The surface covered by this nanobody was a patch of strands, loops and neighbouring helices on a Roadblock/LAMTOR2 domain-containing protein from flies of the melanogaster group. All structures and binding effects described here were computed, not measured.

Target sequence: MPRDSVQETFNRLTELPGVMGAILVDGSGTVLRSNVNESASQVYANRLVQLVTMSRDLVRDVEPSDDLAYVRLRTRKQELMVATESQHTIIVIQDVQSLDQTRRSTSASARNSTAYDRGSVS

Starting nanobody, numbered sequentially along its chain: QVQLQESGGGLVQPGGSLRLSCAASGTIIRLNNMGWYRQAPGKERELVASIFTDGITNYAESVEGRFTISRDNVKNTLYLQMNSLKPEDTAMYYCRDFSDDSWGQGTQVTVSS

Here is the predicted structure of the unmutated complex.
Amino acid sequence: MPRDSVQETFNRLTELPGVMGAILVDGSGTVLRSNVNESASQVYANRLVQLVTMSRDLVRDVEPSDDLAYVRLRTRKQELMVATESQHTIIVIQDVQSLDQTRRSTSASARNSTAYDRGSVS
Amino acid sequence: QVQLQESGGGLVQPGGSLRLSCAASGTIIRLNNMGWYRQAPGKERELVASIFTDGITNYAESVEGRFTISRDNVKNTLYLQMNSLKPEDTAMYYCRDFSDDSWGQGTQVTVSS
């Protein structure tokens, strides 16, 4: 990924709701860009690239014509969105309150469209 | 240990302006992602503005165009300039360092006629 493309990708990530930080990692696990401190960036990069690899393998093992889109990890304090784009791993750290507010608005609209589903176990 | 101290809150009329300050010690704020949050009575805390280590900023939709986050690297101080204030901006405002999850104690902003 050219440096200008890396910067444009990074800018788009920081515009997502509730972004607290973002990390872009190449296919070898090298951090290409990060606004998170160096030691934390390396821990996230090393562990989350492994998680994505395992998750992709699972998805493909169950259904070979499918592929992993992204993984979200919700912790008590934050949510990590981890995705791949052109052999790079994208990691976004997001504030849970901001995400929940956005999702409540979206879920309310979806529930209004499919109100009969509210009576079933979801 | 990072310590954050907010100031600059107060009572202001609708349409008015305030500038909040967050003095930091134990860290160099230009090296950390920082944000301003607010919490109105009976509501959940919400992130209203962020500034990242590369200088990029992000705003909640409800404050975009009215609020500006910035920092002064000499004073090691984070700012929130709030213009065109509305009654719904009334809240306790908090400064946060995302890197070590540090919070200030808050400063009250009250917008009423």
């Amino acid at each position: 990924m050219p440096r200008d493309s890396v910067q444009e990708t990074f800018n788009r990530l920081t515009e997502l709701p509730g972004v607290m930080g973002a990390i872009l990692v190449d296919g070898s696990g090298t951090v290409l860009r990060s606004n998170v401190n160096e030691s934390a960036s390396q821990v996230y990069a090393n562990r989350l690239v492994q998680l994505v690899t395992m998750s992709r393998d699972l998805v493909r093992d169950v259904e070979p014509s499918d592929d992993l889109a992204y993984v979200r990890l919700r912790t008590r304090k934050q949510e990590l969105m981890v995705a791949t784009e052109s052999q790079h791993t994208i990691i976004v750290i997001q504030d849970v309150q901001s995400l929940d507010q956005t999702r409540r608005s979206t879920s309310a609209s979806a529930r209004n469209s499919t109100a009969y589903d509210r009576g079933s176990v979801s | 240990q990072v310590q954050l101290q907010e100031s600059g809150g107060g009572l202001v009329q609708p349409g008015g302006s305030l500038r909040l300050s967050c003095a930091a010690s134990g860290t160099i704020i230009r090296l950390n992602n920082m944000g301003w949050y607010r919490q109105a009575p009976g509501k959940e805390r919400e992130l209203v503005a962020s500034i990242f280590t590369d200088g990029i900023t992000n705003y909640a939709e409800s404050v975009e165009g009215r609020f500006t986050i910035s920092r002064d690297n000499v004073k090691n101080t984070l700012y929130l300039q709030m213009n065109s204030l509305k009654p719904e901006d009334t809240a306790m405002y908090y400064c946060r360092d995302f890197s070590d999850d540090s919070w200030g104690q808050g400063t009250q902003v009250t917008v009423s006629s």

At the outset, binder Phe52 in CDR2 lay against target Thr14, Val19, Met20 and Asn35, while binder Asp54 and Asp101 formed salt bridges with target Arg33 and Lys77, respectively. Each variant was made by mutating the best binder so far, called the parent.

For I28S/R30S/N33A, predicted binding moved sharply upward. In CDR1, binder Asn33 had hydrogen-bonded to target Met20 and Asn35, which alanine only grazed. New hydrogen bonds, however, joined binder Asn32 to target Asn37 and binder Ser50 to the backbone of target Val19. Binder positions 28 and 30 made no lasting contact before or after. A smaller residue 33 may have let its neighbours settle closer, though it was not tested alone. This variant became the parent.

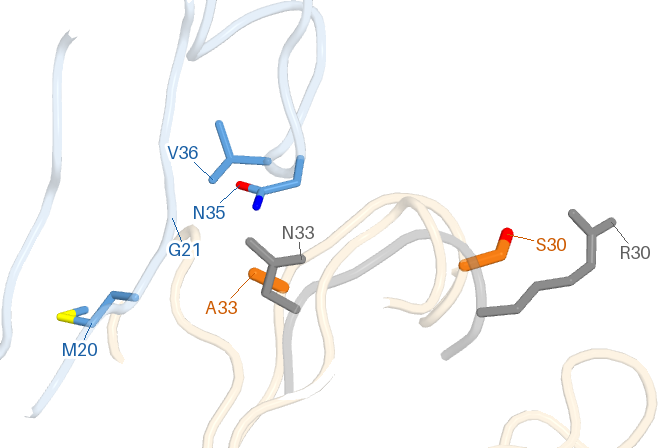
N33A and R30S with target Met20, Gly21, Asn35 and Val36; old side chains are gray, new ones orange and target residues blue. In every panel, a dashed line is a polar contact in that particular model; a bond that most other predictions lack is treated as absent in the text.

Judged against the parent, T53Y/N58L conferred greatly diminished predicted binding and gave no reliable placement. Binder Thr53 had hydrogen-bonded to the backbone of target Asn35, and binder Asn58 to that of target Thr14, Glu15 and Leu16. Tyrosine may have been too bulky, and a leucine side chain cannot form hydrogen bonds.

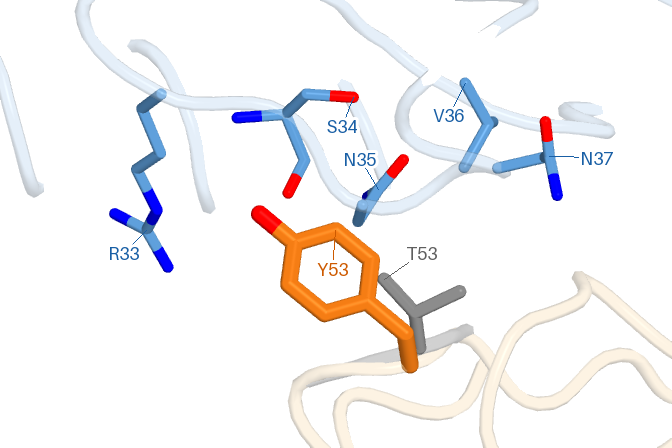
T53Y overlaid on the parent's pose, near target Arg33 through Asn37.

Introducing F52N brought a steep decline in modelled binding, leaving no dependable complex. The binder's ring had rested on target Val19, Met20, Gly21 and Asn35, a surface that small, polar asparagine probably could not cover.

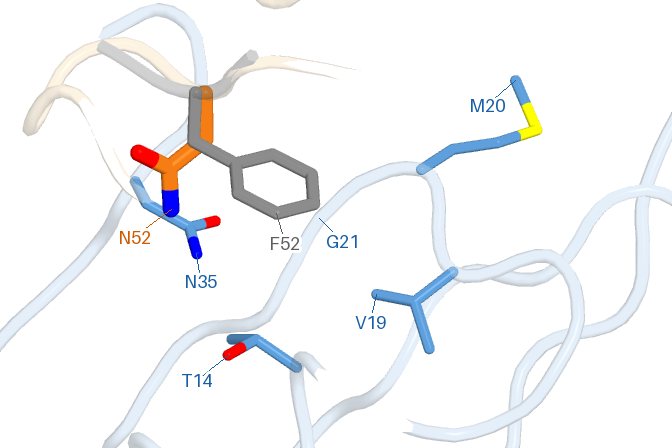
F52N overlaid on the parent's pose, near target Val19, Met20, Gly21 and Asn35.

With L31D/N58W, predicted association improved. Binder Trp58 kept a hydrogen bond to the backbone of target Leu16 and spread across target Thr14, Pro17, Gly18 and Val19. An indole offers both a donor and a broad face, which plausibly suited this loop. Binder residue 31 kept its backbone bond to target Asn37, although its new charge may also have contributed. Both mutations were carried forward.

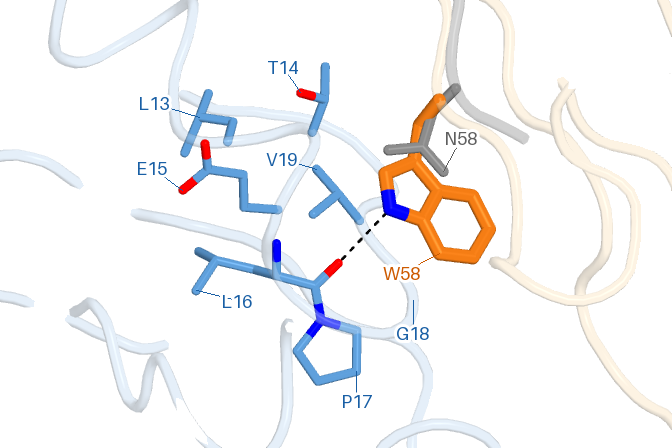
N58W beside target Leu13 through Val19.

T53S/D101Y versus the parent was computed to be much weaker, with no trustworthy binding position. Serine lacks the methyl group of binder Thr53, which had nestled against target Asn35 and Val36, and tyrosine could not replace the salt bridge from binder Asp101 to target Lys77. Either loss could have been responsible.

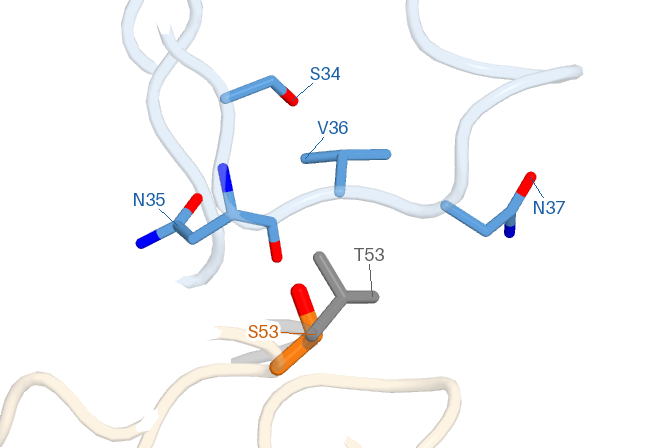
T53S beside target Ser34, Asn35, Val36 and Asn37.

I56G rendered the binder stickier toward the target in the prediction. Neither residue at this CDR2 position held a steady contact, and binder Asp54 stopped leaning on target Asn35, so the contacts did not explain the gain. Glycine may have eased the turn of the loop. It was kept.

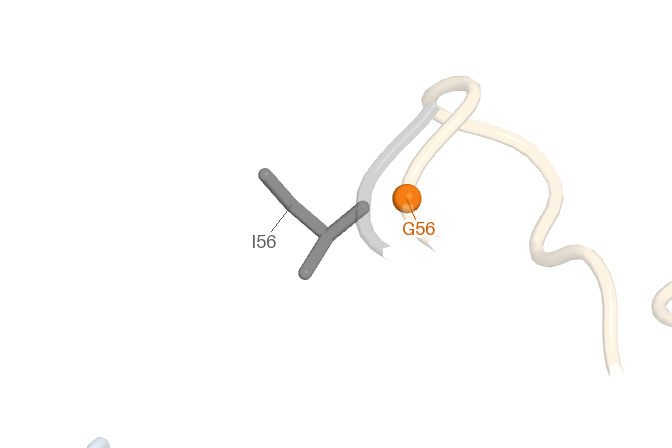
I56G, with no target residue near enough to draw.

For F98Y/S99Q, the direction of predicted binding was upward. In CDR3, Tyr98 stayed on target Met20, while the longer Gln99 pressed against target Asn37, which serine had scarcely reached. Binder Thr53 gained a hydrogen bond to the backbone of target Val36, though binder Tyr37 lost its packing against target Asp95. A closer fit along the target's Asn35 to Asn37 loop may have been the benefit, and the pair joined the parent.

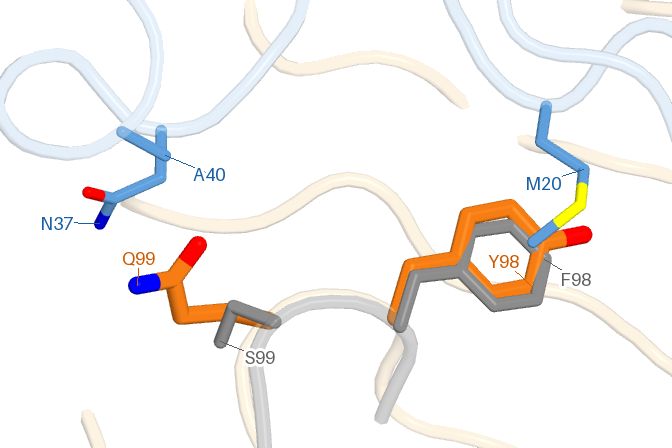
F98Y and S99Q with target Met20, Asn37 and Ala40.

Compared with the parent, F52W conferred far poorer computed binding, and no convincing complex emerged. Tryptophan preserved aromatic character, but its larger ring system probably did not fit between target Met20 and Asn35.

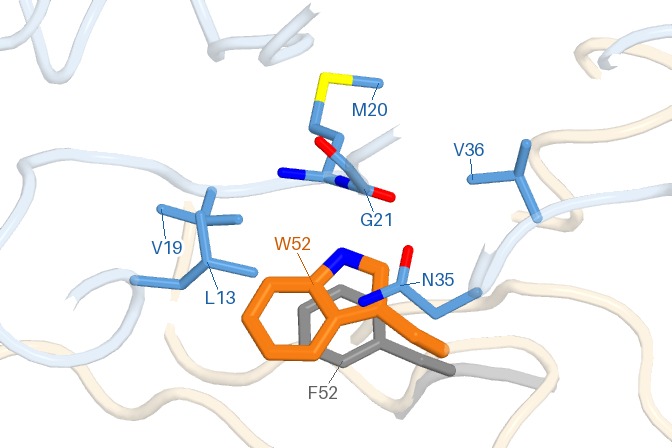
F52W overlaid on the parent's pose, near target Val19, Met20, Gly21 and Asn35.

Making D31T/F52H produced a large drop in predicted binding and left the placement uncertain. Binder Asp31 had bonded to target Asn37 through backbone, which threonine could in principle preserve. Suspicion therefore fell more on polar histidine replacing the binder's phenyl ring against target Val19 and Met20.

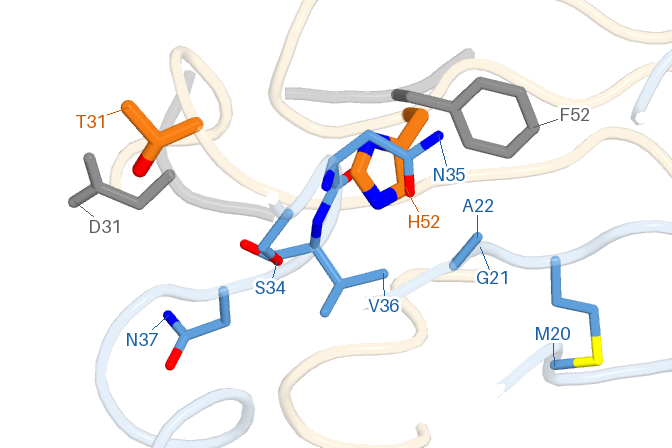
D31T and F52H overlaid on the parent's pose, near target Met20, Gly21, Asn35 and Asn37.

With F52L/W58K, modelled association deteriorated severely, and the binder found no reliable seat. Two of its aromatic faces went at once, one from around target Met20 and one from around target Pro17. Leucine and the flexible, charged lysine presumably could not reproduce that flat packing.

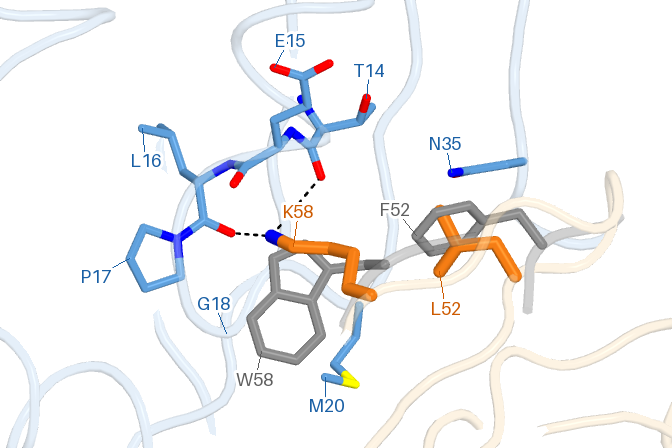
F52L and W58K with target Thr14 through Gly18, Met20 and Asn35.

F52Y/T53Q/R96Q, set against the parent, was predicted to be far weaker. The binder adopted a different pose, with its Tyr52 on target Arg60, Pro64 and Asp67 and its Gln53 just brushing that aspartate. Binder residue 96 lost its light contact with target Met20 and Lys77. The added bulk in CDR2 may have been incompatible with the original site, but the three effects could not be separated.

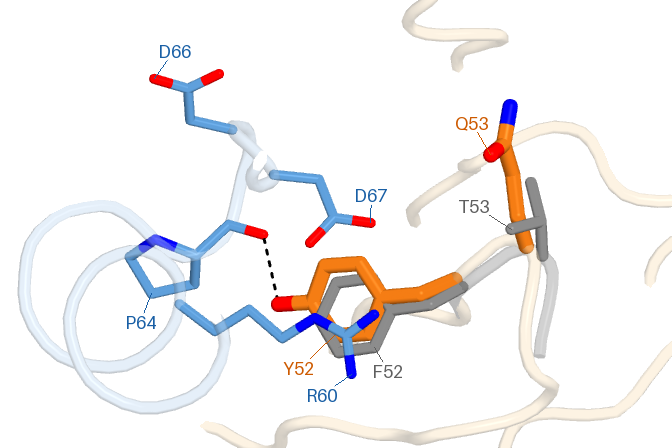
F52Y and T53Q near target Arg60, Pro64 and Asp67, with the parent overlaid on the variant's pose.

S50G left the binder much less sticky in the computation, without a credible bound arrangement. Binder Ser50 had hydrogen-bonded to the backbone of target Val19. Glycine removed the hydroxyl and may also have loosened the strand leading to binder Phe52.

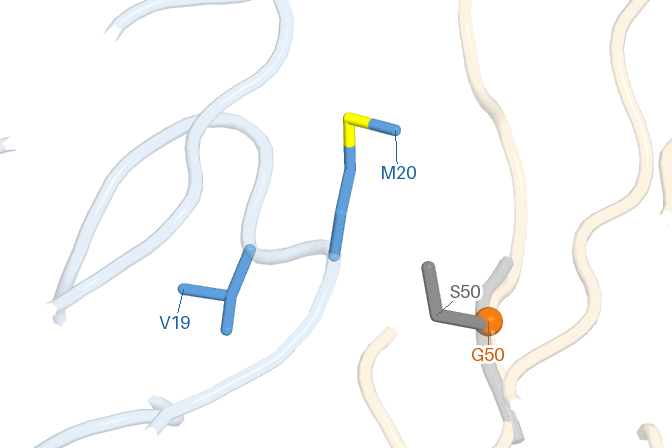
S50G overlaid on the parent's pose, near target Val19 and Met20.

For D31E/Y98L, expected binding went downward. Binder Glu31 retained the backbone bond to target Asn37, and binder Leu98 still met target Met20. Around target Val36, binder Thr53 lost a hydrogen bond while binder Gln99 gained packing. These modest shifts did not clearly explain the result, though a ring may suit methionine better than leucine does.

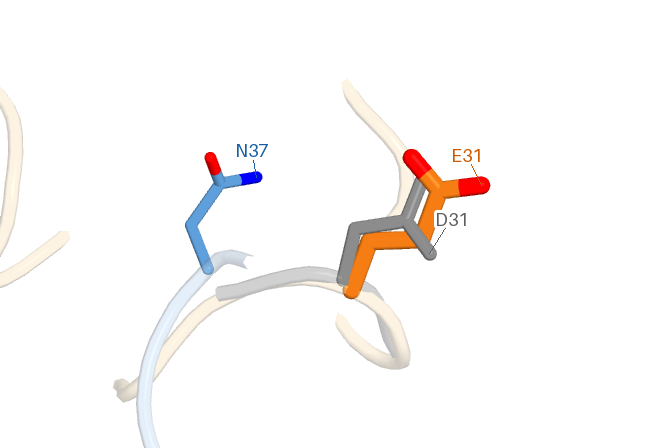
D31E beside target Asn37.

Relative to the parent, S50V/Y98V conferred diminished predicted binding. Binder Val50 only skimmed target Val19, without the hydrogen bond, while binder Val98 remained on target Met20. Binder Gln99 left target Asn37 to bond with target Tyr44 and Gln78, and binder Tyr37 lost its hydrogen bond to target Asp95. Since this complex survived without the serine hydroxyl, the heavier cost of S50G probably involved more than that one bond.

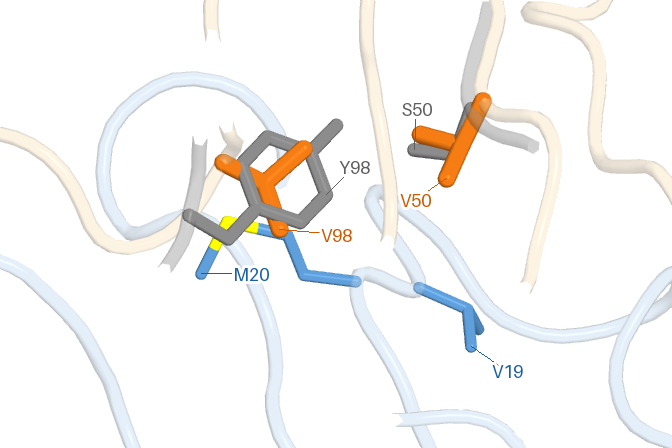
S50V and Y98V with target Val19 and Met20.

Introducing N32Y/F52V/D101A gave a steep fall in computed binding and no well-defined complex. The mutations replaced the binder side chains that had hydrogen-bonded to target Asn37, covered target Met20 and paired with target Lys77, so none could be blamed individually.

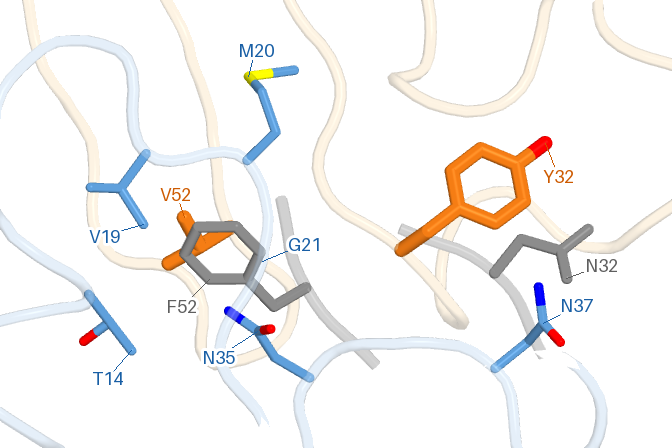
N32Y and F52V with target Val19, Met20, Asn35 and Asn37.

With F52L alone, predicted association worsened greatly, and the binder could not be placed with confidence. Hydrophobicity apparently was not enough against target Val19, Met20, Gly21 and Asn35. This mutation could also have accounted for the earlier F52L/W58K result, leaving the effect of lysine unknown.

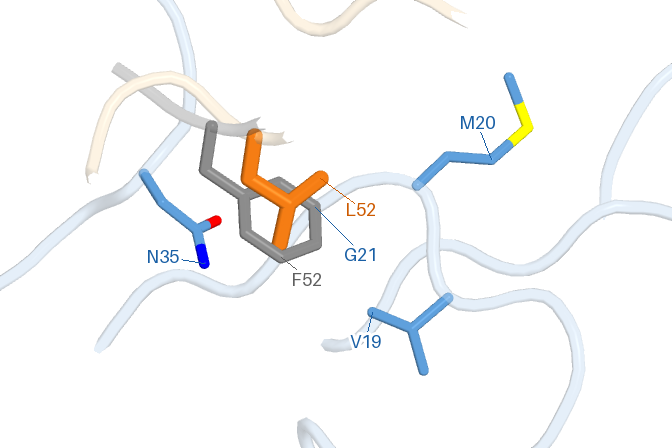
F52L with target Val19, Met20, Gly21 and Asn35.

D31S/D54N/W58Q versus the parent came out much weaker in the prediction. Binder residue 31 lost its bond to target Asn37, and neutral binder Asn54 gave up the salt bridge to target Arg33. Binder Gln58 bonded to target Thr102 instead of covering the loop around target Pro17, suggesting that the binder had slipped once several anchors were gone.

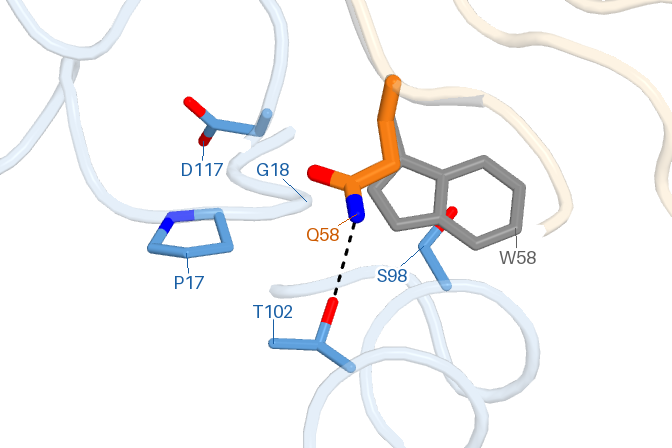
W58Q near target Pro17, Gly18, Ser98 and Thr102, with the parent overlaid on the variant's pose.

The best design overall carried I28S/R30S/L31D/N33A/I56G/N58W/F98Y/S99Q. It was predicted to bind far better than the starting nanobody, through a confidently modelled interface.

Final sequence: QVQLQESGGGLVQPGGSLRLSCAASGTSISDNAMGWYRQAPGKERELVASIFTDGGTWYAESVEGRFTISRDNVKNTLYLQMNSLKPEDTAMYYCRDYQDDSWGQGTQVTVSS

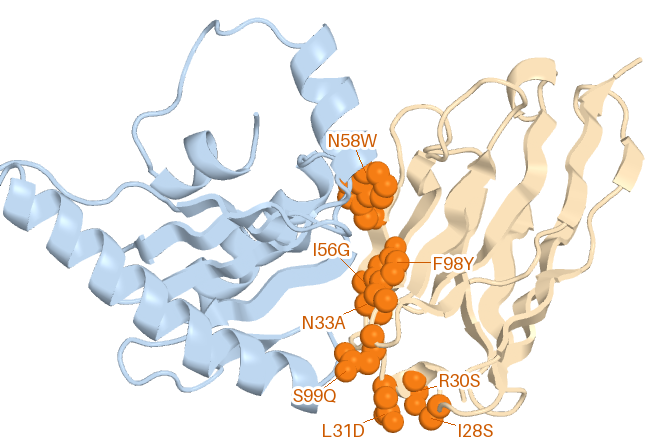
The final complex, with the target pale blue, the binder pale orange and side chains that differ from the start as orange spheres.

The predictions favored a binder whose CDR2 laid aromatic rings over the target's Thr14 to Gly21 stretch and hydrogen-bonded to its exposed backbone. The clearest preference was for binder Phe52, where polar, larger and aliphatic replacements each cost heavily on their own. Single mutations also favored serine over glycine at binder position 50, and glycine over isoleucine at 56. Evidence from combined mutations, and thus less certain, pointed to tryptophan at binder position 58, a small residue at 33, threonine at 53, an aromatic at 98 against target Met20, and glutamine at 99 against target Asn37.

Around that core, the favored design kept binder Asp54 and Asp101 opposite target Arg33 and Lys77, binder Asn32 on target Asn37, and its framework Tyr37, Glu44 and Leu47 on target Asp95, Gln97 and Gly18. The predictions argued most firmly against replacing binder Phe52 or putting glycine at 50, and more tentatively against altering binder Thr53 or removing either salt bridge.